Side-chain preferences of a minibinder against a YceI family protein

The target is a member of the YceI family, a group of bacterial beta-barrel proteins. Its sequence is: MAEIDGSWDTVTKTPLGEQQATLTIRQEGSSFTGSYSGAMGSVDIEDGQVEGDTLRWKVSVTVPMPLTLDCTARIEGDTITGDVGAGAFGSFPMTGTRVG

We begin with this 94-residue minibinder: EGYSKKQLEAIRKEVFEVISEYYKKEYGEIVEDVEVWESEKGPLFVLVIYYDEDGNKKYELIIMFSFKYKEGFLLSEEEVENVEEVAEEIAENL

The two are predicted to dock like this:
């Protein structure tokens, strides 16, 4: 099982282009906490769950409108790959590499 | 490739529910309707048509998945008459 703690430089491919952000994770048992930080500031992760190499979490944003993002990812070594689910707006691929 | 008509309607319904509750709860503002359409560049435009707490009709353009995650753009009535062109111009300047 790969250790998930640390920082991950991520890129999410959206219709407006690639969005870079740093995902910082701290695992506690079968759950994790952390934050997702980019050019527009940071937001805390909610409901972080770890099942083997699979991570699930939520991000609640309120700007420009309230939206809950449902995220999943798999870690393999120093690589993270996943999807950011935005409800009816669809799902956007995310990839990243460990920084720290 | 863009959204189907069915997907756009699902988006419109979800946006209407979420933003109606948010505007009412946070600002005492009543959302009359939302309009949703695709940008030529691929993101979605959302026009929120609402009444502020003084009863004045307002128009706010939201550009979904802007890399800056900014607040929406209040539009004048004149801008709304040409909203598709205005929205594309705003998106080009993000």
């Amino acid at each position: 099982m790969a250790e998930i703690d640390g920082s991950w430089d991520t890129v999410t491919k959206t219709p407006l282009g690639e969005q870079q952000a740093t995902l910082t994770i701290r695992q506690e048992g079968s759950s994790f906490t952390g934050s997702y930080s980019g050019a527009m500031g940071s937001v805390d992760i909610e409901d972080g769950q770890v099942e083997g190499d699979t991570l699930r979490w939520k991000v609640s944003v309120t700007v420009p409108m309230p939206l809950t993002l449902d995220c999943t990812a798999r870690i393999e070594g120093d690589t993270i790959t996943g999807d950011v689910g935005a409800g009816a707006f669809g799902s956007f691929p995310m990839t990243g590499t460990r920084v720290g | 490739e863009g959204y189907s008509k069915k997907q756009l309607e699902a988006i419109r319904k979800e946006v209407f529910e979420v933003i109606s509750e948010y505007y009412k709860k946070e600002y005492g503002e009543i959302v009359e309707d939302v309009e949703v359409w695709e940008s030529e560049k691929g993101p979605l435009f959302v026009l929120v048509i609402y009444y502020d707490e003084d009863g004045n009709k307002k128009y706010e353009l939201i550009i979904m998945f802007s890399f800056k995650y900014k607040e929406g753009f209040l539009l004048s009535e004149e801008e709304v008459e040409n909203v598709e062109e205005v929205a594309e111009e705003i998106a080009e300047n993000l």

The site spans strands and loops of the target and is largely nonpolar. In the starting design, the binder's first helix lies across target Met65, Pro66, Ala88 and Phe89, while the loop after its third strand reaches target Pro15, Gln19 and Phe92. All structures and outcomes here are computed, not measured, with each edit's effect inferred from the predicted interface. Each mutant is built on and compared with the best design so far, which we call the parent.

The first mutant, M64V/K68R, is computed to be roughly neutral. Binder Met64, on the third strand, rests against target Met65 and Phe89, whereas valine only grazes target Leu16. In the following binder loop, Arg68 makes fuller contact with target Met40 than lysine does. A loss and a gain may cancel, or neither may matter much, and we keep the parent.

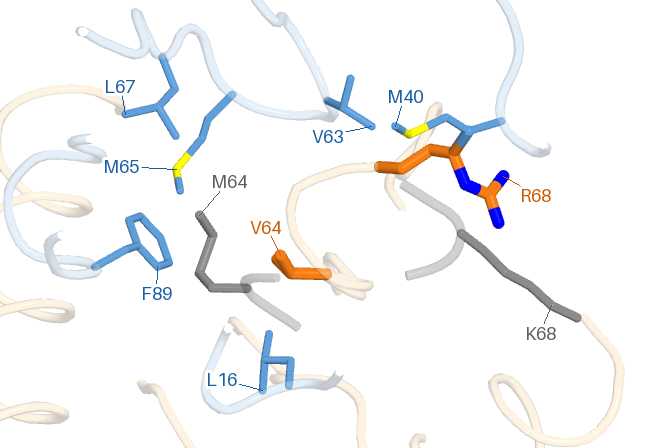
M64V/K68R, with old side chains in gray, new ones in orange, and target residues, including Leu16, Met40, Met65 and Phe89, in blue. Here and below, any dashes link polar atoms that lie close in one sampled model; only those that persist from model to model count as bonds in the text.

For Y3E/V18M, the predicted effect is strongly negative. In the parent, Tyr3 lies against target Phe89 and hydrogen-bonds to its backbone, while helix residue Val18 touches target Met65 and Pro66. The mutant cannot be placed reliably, so its contacts are unknown. Trading an aromatic ring for a charge beside a nonpolar surface is a plausible cause, though V18M may contribute.

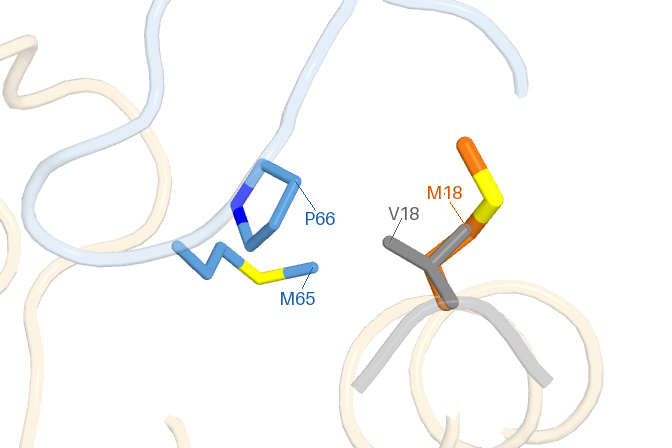
V18M beside target Met65 and Pro66, with the mutant laid onto the parent's pose.

Y3T/K68E is computed to be highly unfavorable. Again no dependable binding mode emerges. Threonine is probably too short to reproduce the tyrosine's hold on target Phe89, and binder position 68, which only brushes target Met40, reverses its charge. Both mutants lacking Tyr3 fare badly, which points to that residue without isolating it.

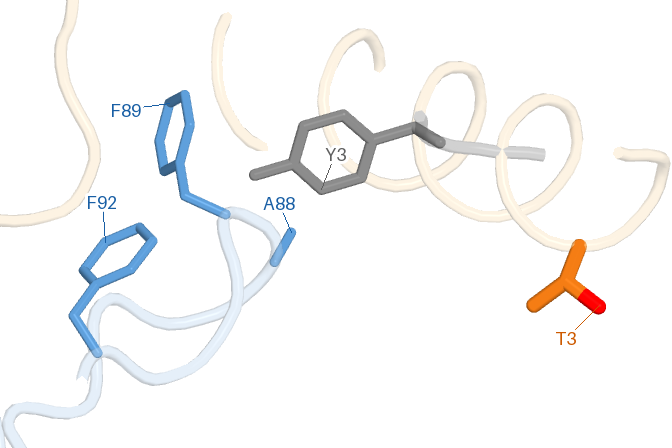
Y3T near target Ala88, Phe89 and Phe92, with the mutant laid onto the parent's pose.

With I19M/K68L, the predicted effect is large and positive. On the binder's helix, Met19 settles against target Met65, which isoleucine hardly reaches. Leu68 exchanges the lysine's faint contact with target Met40 for Val59 and Leu69 on the target's strands. The binder shifts, and its Phe67 gains target Thr14 and Leu16, although some contacts disappear, including binder Phe65 with target Pro15. Leucine probably suits these nonpolar strands better than a charged lysine, but we cannot divide the credit. Both edits enter the new parent.

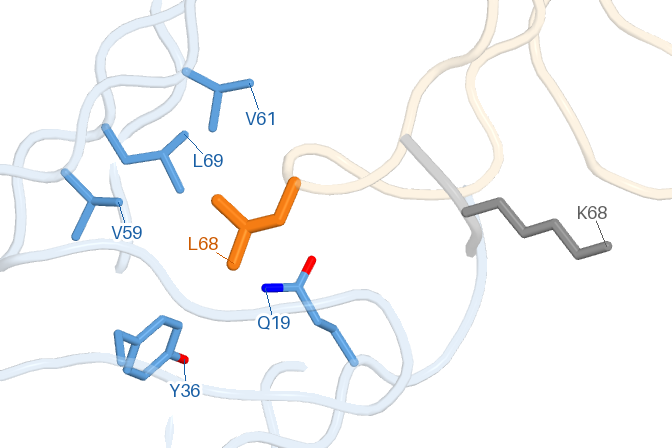
K68L among target Tyr36, Val59, Val61 and Leu69, with the old binder laid onto the new pose.

G2V/K70F leaves the prediction essentially unchanged. Near the binder's amino terminus, Val2 makes firmer contact with target Pro15. On its fourth strand, Phe70 keeps the lysine's contacts with target Pro64 and Met65 and adds target Val61 and Leu67. More nonpolar contact does not automatically make a better design, and neither edit is kept.

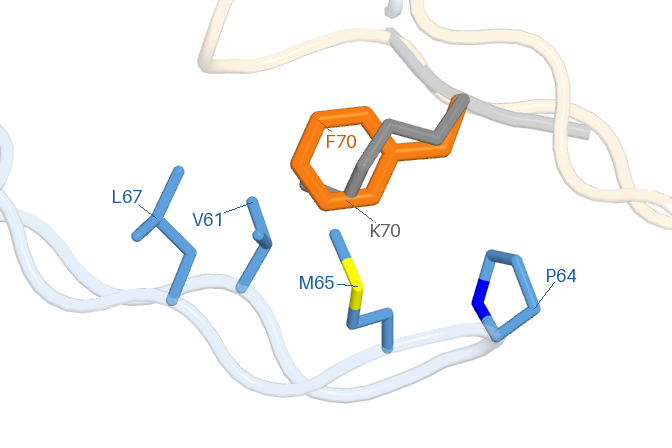
K70F with target Val61, Pro64, Met65 and Leu67.

Next, P43I/F67L is computed to be very unfavorable. Ile43, on the binder's second strand, gains fuller contact with target Leu16. However, the parent's Phe67 now occupies a pocket formed by target Thr14, Leu16, Leu67, Leu69, Ala86, Phe89 and Phe92, and its leucine replacement meets only target Gln19. Vacating that pocket is the likeliest cost.

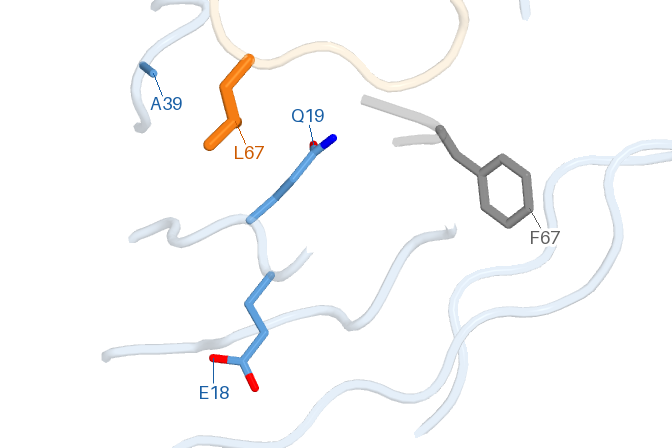
F67L near target Glu18, Gln19 and Ala39, with the old binder laid onto the new pose.

The predicted effect of E38Q/V46I is positive. Glu38, on the binder's first strand, has no stable partner on the target, but glutamine hydrogen-bonds to the backbone of target Pro15. Its amide can donate a hydrogen bond, which a charged carboxylate cannot. On the second strand, the longer Ile46 closes up against target Met65, while binder Ile62 loses that contact. Binder Tyr3 also gains target Leu16. Either edit could be responsible, and both are carried forward.

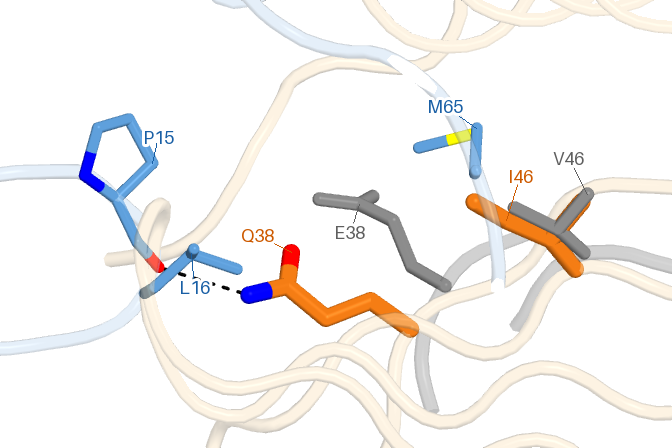
E38Q/V46I with target Pro15, Leu16 and Met65.

M64F/Y69D is computed to be unfavorable. Binder Phe64 retains target Leu16 and Phe89 and adds target Val63 and Pro64, while Asp69 in the binder's loop still touches target Met40. The contacts alone do not explain the decline. The rigid ring may crowd the interface, or a carboxylate may be costly beside methionine.

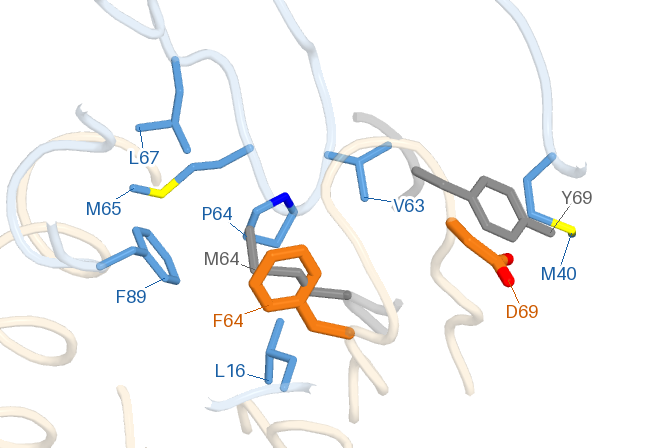
M64F/Y69D with target Leu16, Met40, Val63, Pro64 and Phe89.

I11W/L68Y has a strongly negative predicted effect. On the binder's helix, Trp11 keeps target Phe89 but loses Ala88. Binder Tyr68 gives up the leucine's place against target Val43, Val59 and Leu69 and merely skims target Ala21 and Met40. The binder moves, and its Tyr3 loses target Leu16 and Phe89, hydrogen bond included. One or both new rings are probably too bulky.

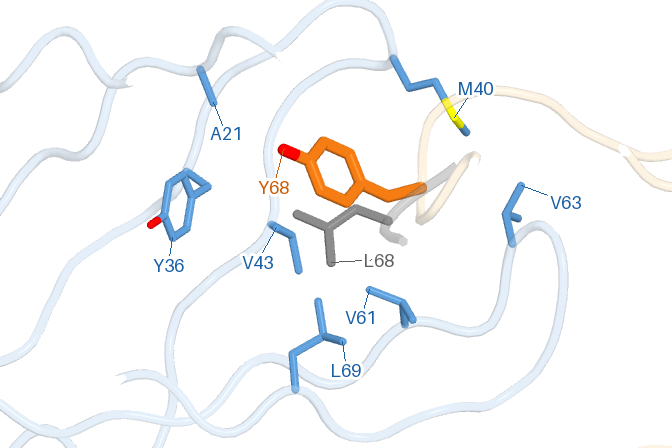
L68Y among target Ala21, Met40, Val43 and Leu69.

The mutant G2Q/F67D is computed to be highly unfavorable. Binder Gln2 finds no lasting contact, although glycine has little to lose. Binder Asp67 leaves the phenylalanine's pocket and only brushes target Ala39 and Met40, and the hydrogen bond from binder Gln38 disappears. This fits the general cost of burying a charge among nonpolar side chains.

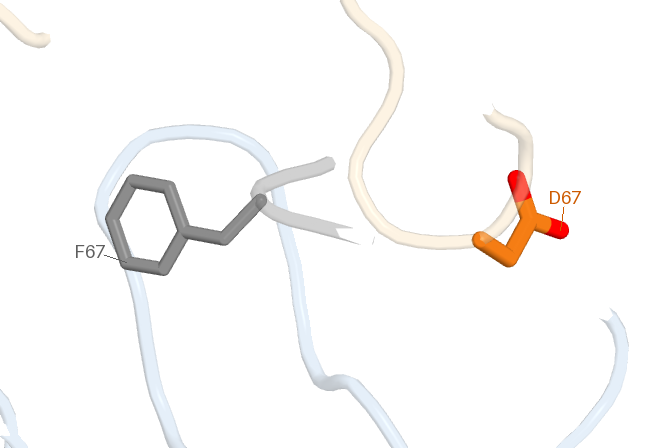
F67D, with the old binder laid onto the new pose.

For Q38I/Y69F, the predicted effect is negative. Binder Phe69 meets target Met40 much as tyrosine does. Binder Ile38 has no side-chain donor for the backbone of target Pro15, and binder Tyr3 slips off target Leu16. The lost hydrogen bond is the more evident explanation, although removing the hydroxyl at position 69 may also matter.

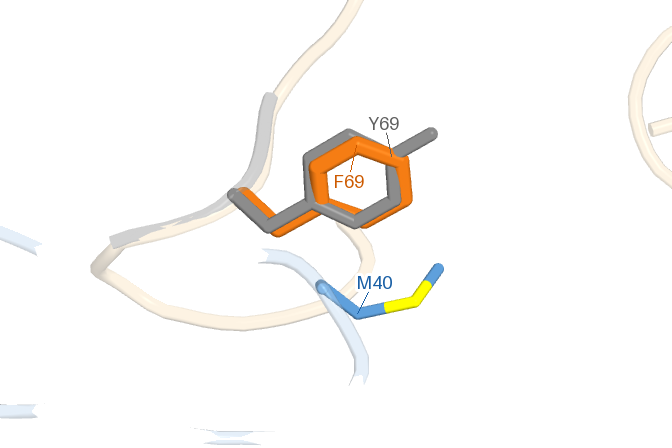
Y69F beside target Met40.

I46V/F67W is computed to be strongly unfavorable. Binder Val46 touches target Pro64 in place of Met65. Binder Trp67 stays in the pocket, against target Leu67, Leu69, Ala86, Phe89 and Phe92, but loses target Thr14 and Leu16. The pocket may prefer phenylalanine's shape to a larger ring, but this mutant also undoes an adopted edit, so the blame is uncertain.

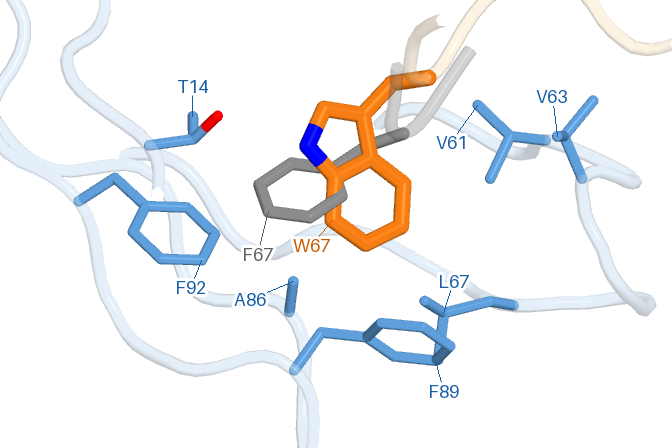
F67W among target Thr14, Leu67, Ala86, Phe89 and Phe92.

On the binder's helix, M19Y/Y22N has a negative predicted effect. Tyr19 keeps target Met65 and adds a hydrogen bond to the backbone of target Pro64. The short Asn22, however, loses the tyrosine's contacts with target Thr62 and Pro66, and binder Val15 parts from target Phe89. The new bond apparently does not repay the lost packing.

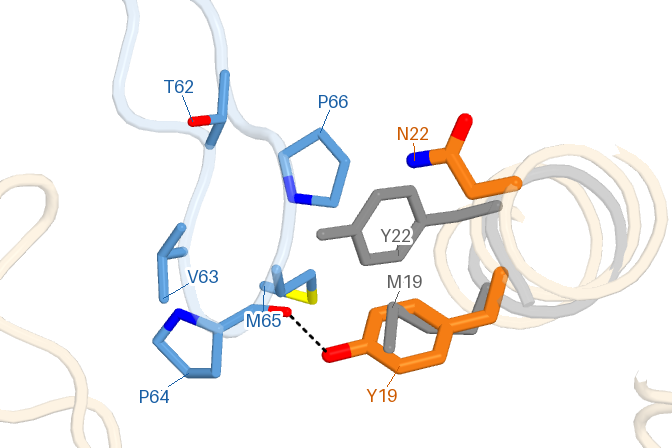
M19Y/Y22N along target Thr62, Pro64, Met65 and Pro66.

G42Y/S66M is computed to be very unfavorable. Gly42, on the binder's second strand, lightly touches target Pro15 and Leu16, while tyrosine makes no consistent contact. In the binder's loop, Met66 meets target Gln19, as serine does. New hydrogen bonds even form from the binder's backbone to target Pro15 and Gln19, so the contacts leave this result unexplained. Perhaps the binder's local shape needs a small residue at one of these positions.

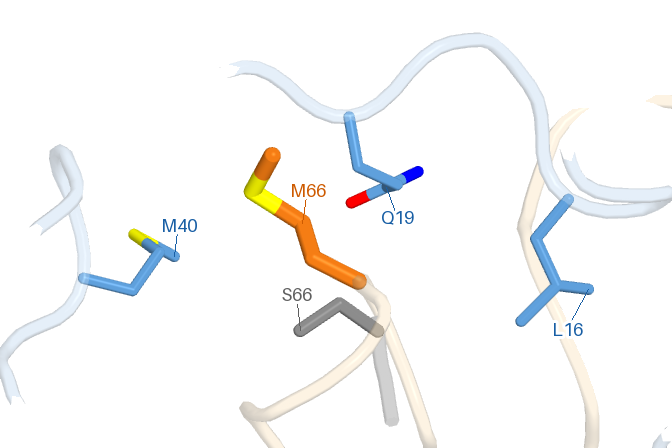
S66M with target Leu16, Gln19 and Met40.

F65I/K70R is computed to be favorable. Binder loop position 65 only grazes target Leu16 and Gln19 with either side chain. Where binder Lys70 leans on target Pro64 and Met65, arginine lies against target Val61 and Pro64 and hydrogen-bonds to the backbone of target Val63 and Met65. Binder Leu68 also gains target Val61. Arginine's guanidinium group suits backbone carbonyls and is the likelier source of the gain, though it is not tested alone. Both edits join the parent.

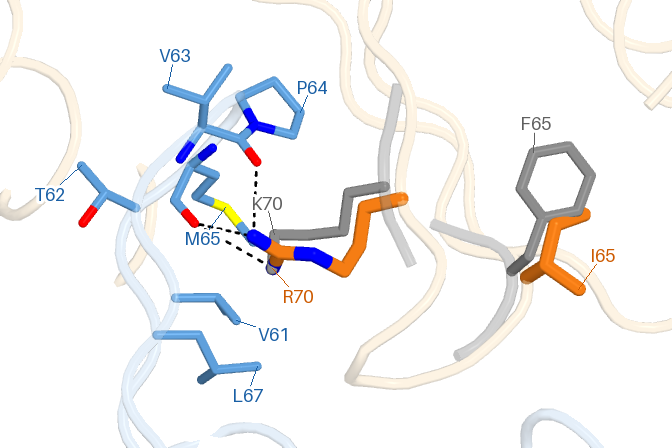
F65I/K70R with target Val61, Val63, Pro64 and Met65.

With I11V/M64P, the predicted effect is large and negative. Binder Val11 keeps target Ala88 and Phe89, but proline at binder position 64 loses target Phe89 and scarcely reaches Leu16. Binder Tyr22, Ile46 and Ser66 lose contacts too. Since valine at 64 is tolerated in the starting design, shortening alone seems an incomplete explanation. Proline lacks a backbone amide hydrogen and may distort the strand.

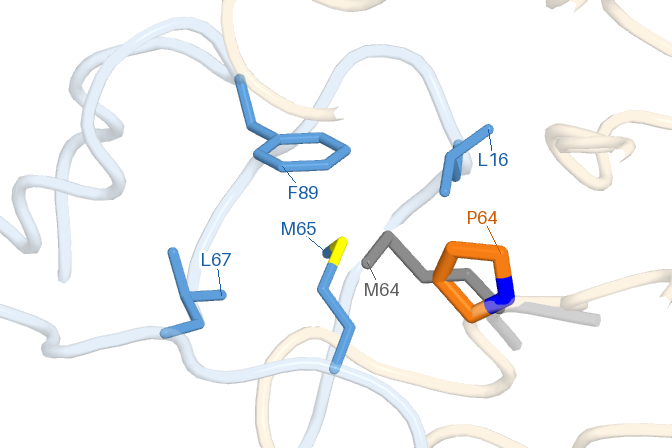
M64P with target Leu16, Met65, Leu67 and Phe89.

The best design overall carries I19M/E38Q/V46I/F65I/K68L/K70R. It is computed to be far more favorable than the start, and its interface is predicted with confidence. Its sequence is: EGYSKKQLEAIRKEVFEVMSEYYKKEYGEIVEDVEVWQSEKGPLFILVIYYDEDGNKKYELIIMISFLYREGFLLSEEEVENVEEVAEEIAENL

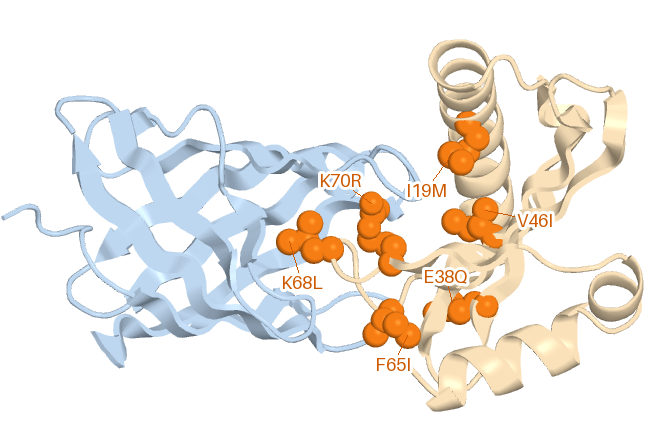
The final complex, with the target in pale blue, the binder in pale orange, and side chains that differ from the start as orange spheres.

So what does this target want from a binder? Because the edits come in pairs, each preference is an inference. The predictions favor a binder loop that places Phe67 in the pocket lined by target Leu16, Leu67, Phe89 and Phe92, with the aliphatic Leu68 against target Val59, Val61 and Leu69. Around target Phe89, they favor the binder's aromatic Tyr3 and medium-sized nonpolar residues such as Ile11 and Met64. Over target Met65 and Pro66, they favor nonpolar cover from binder Met19 and Ile46 and the ring of Tyr22. The favored polar contacts go to the target's backbone: binder Gln38 to Pro15, Arg70 to Val63 and Met65, and Tyr3 to Phe89.

On the binder, the predictions argue against replacing Phe67 with a smaller, larger or charged residue, shortening Tyr3 or Tyr22, and removing the donor at 38. They also disfavor mutants with bulky rings at 11 and 68, larger residues at 42 and 66, or proline at 64. Added contact alone is not enough, and the predictions favor nonpolar side chains that fit the available space, supported by hydrogen bonds to the target's backbone.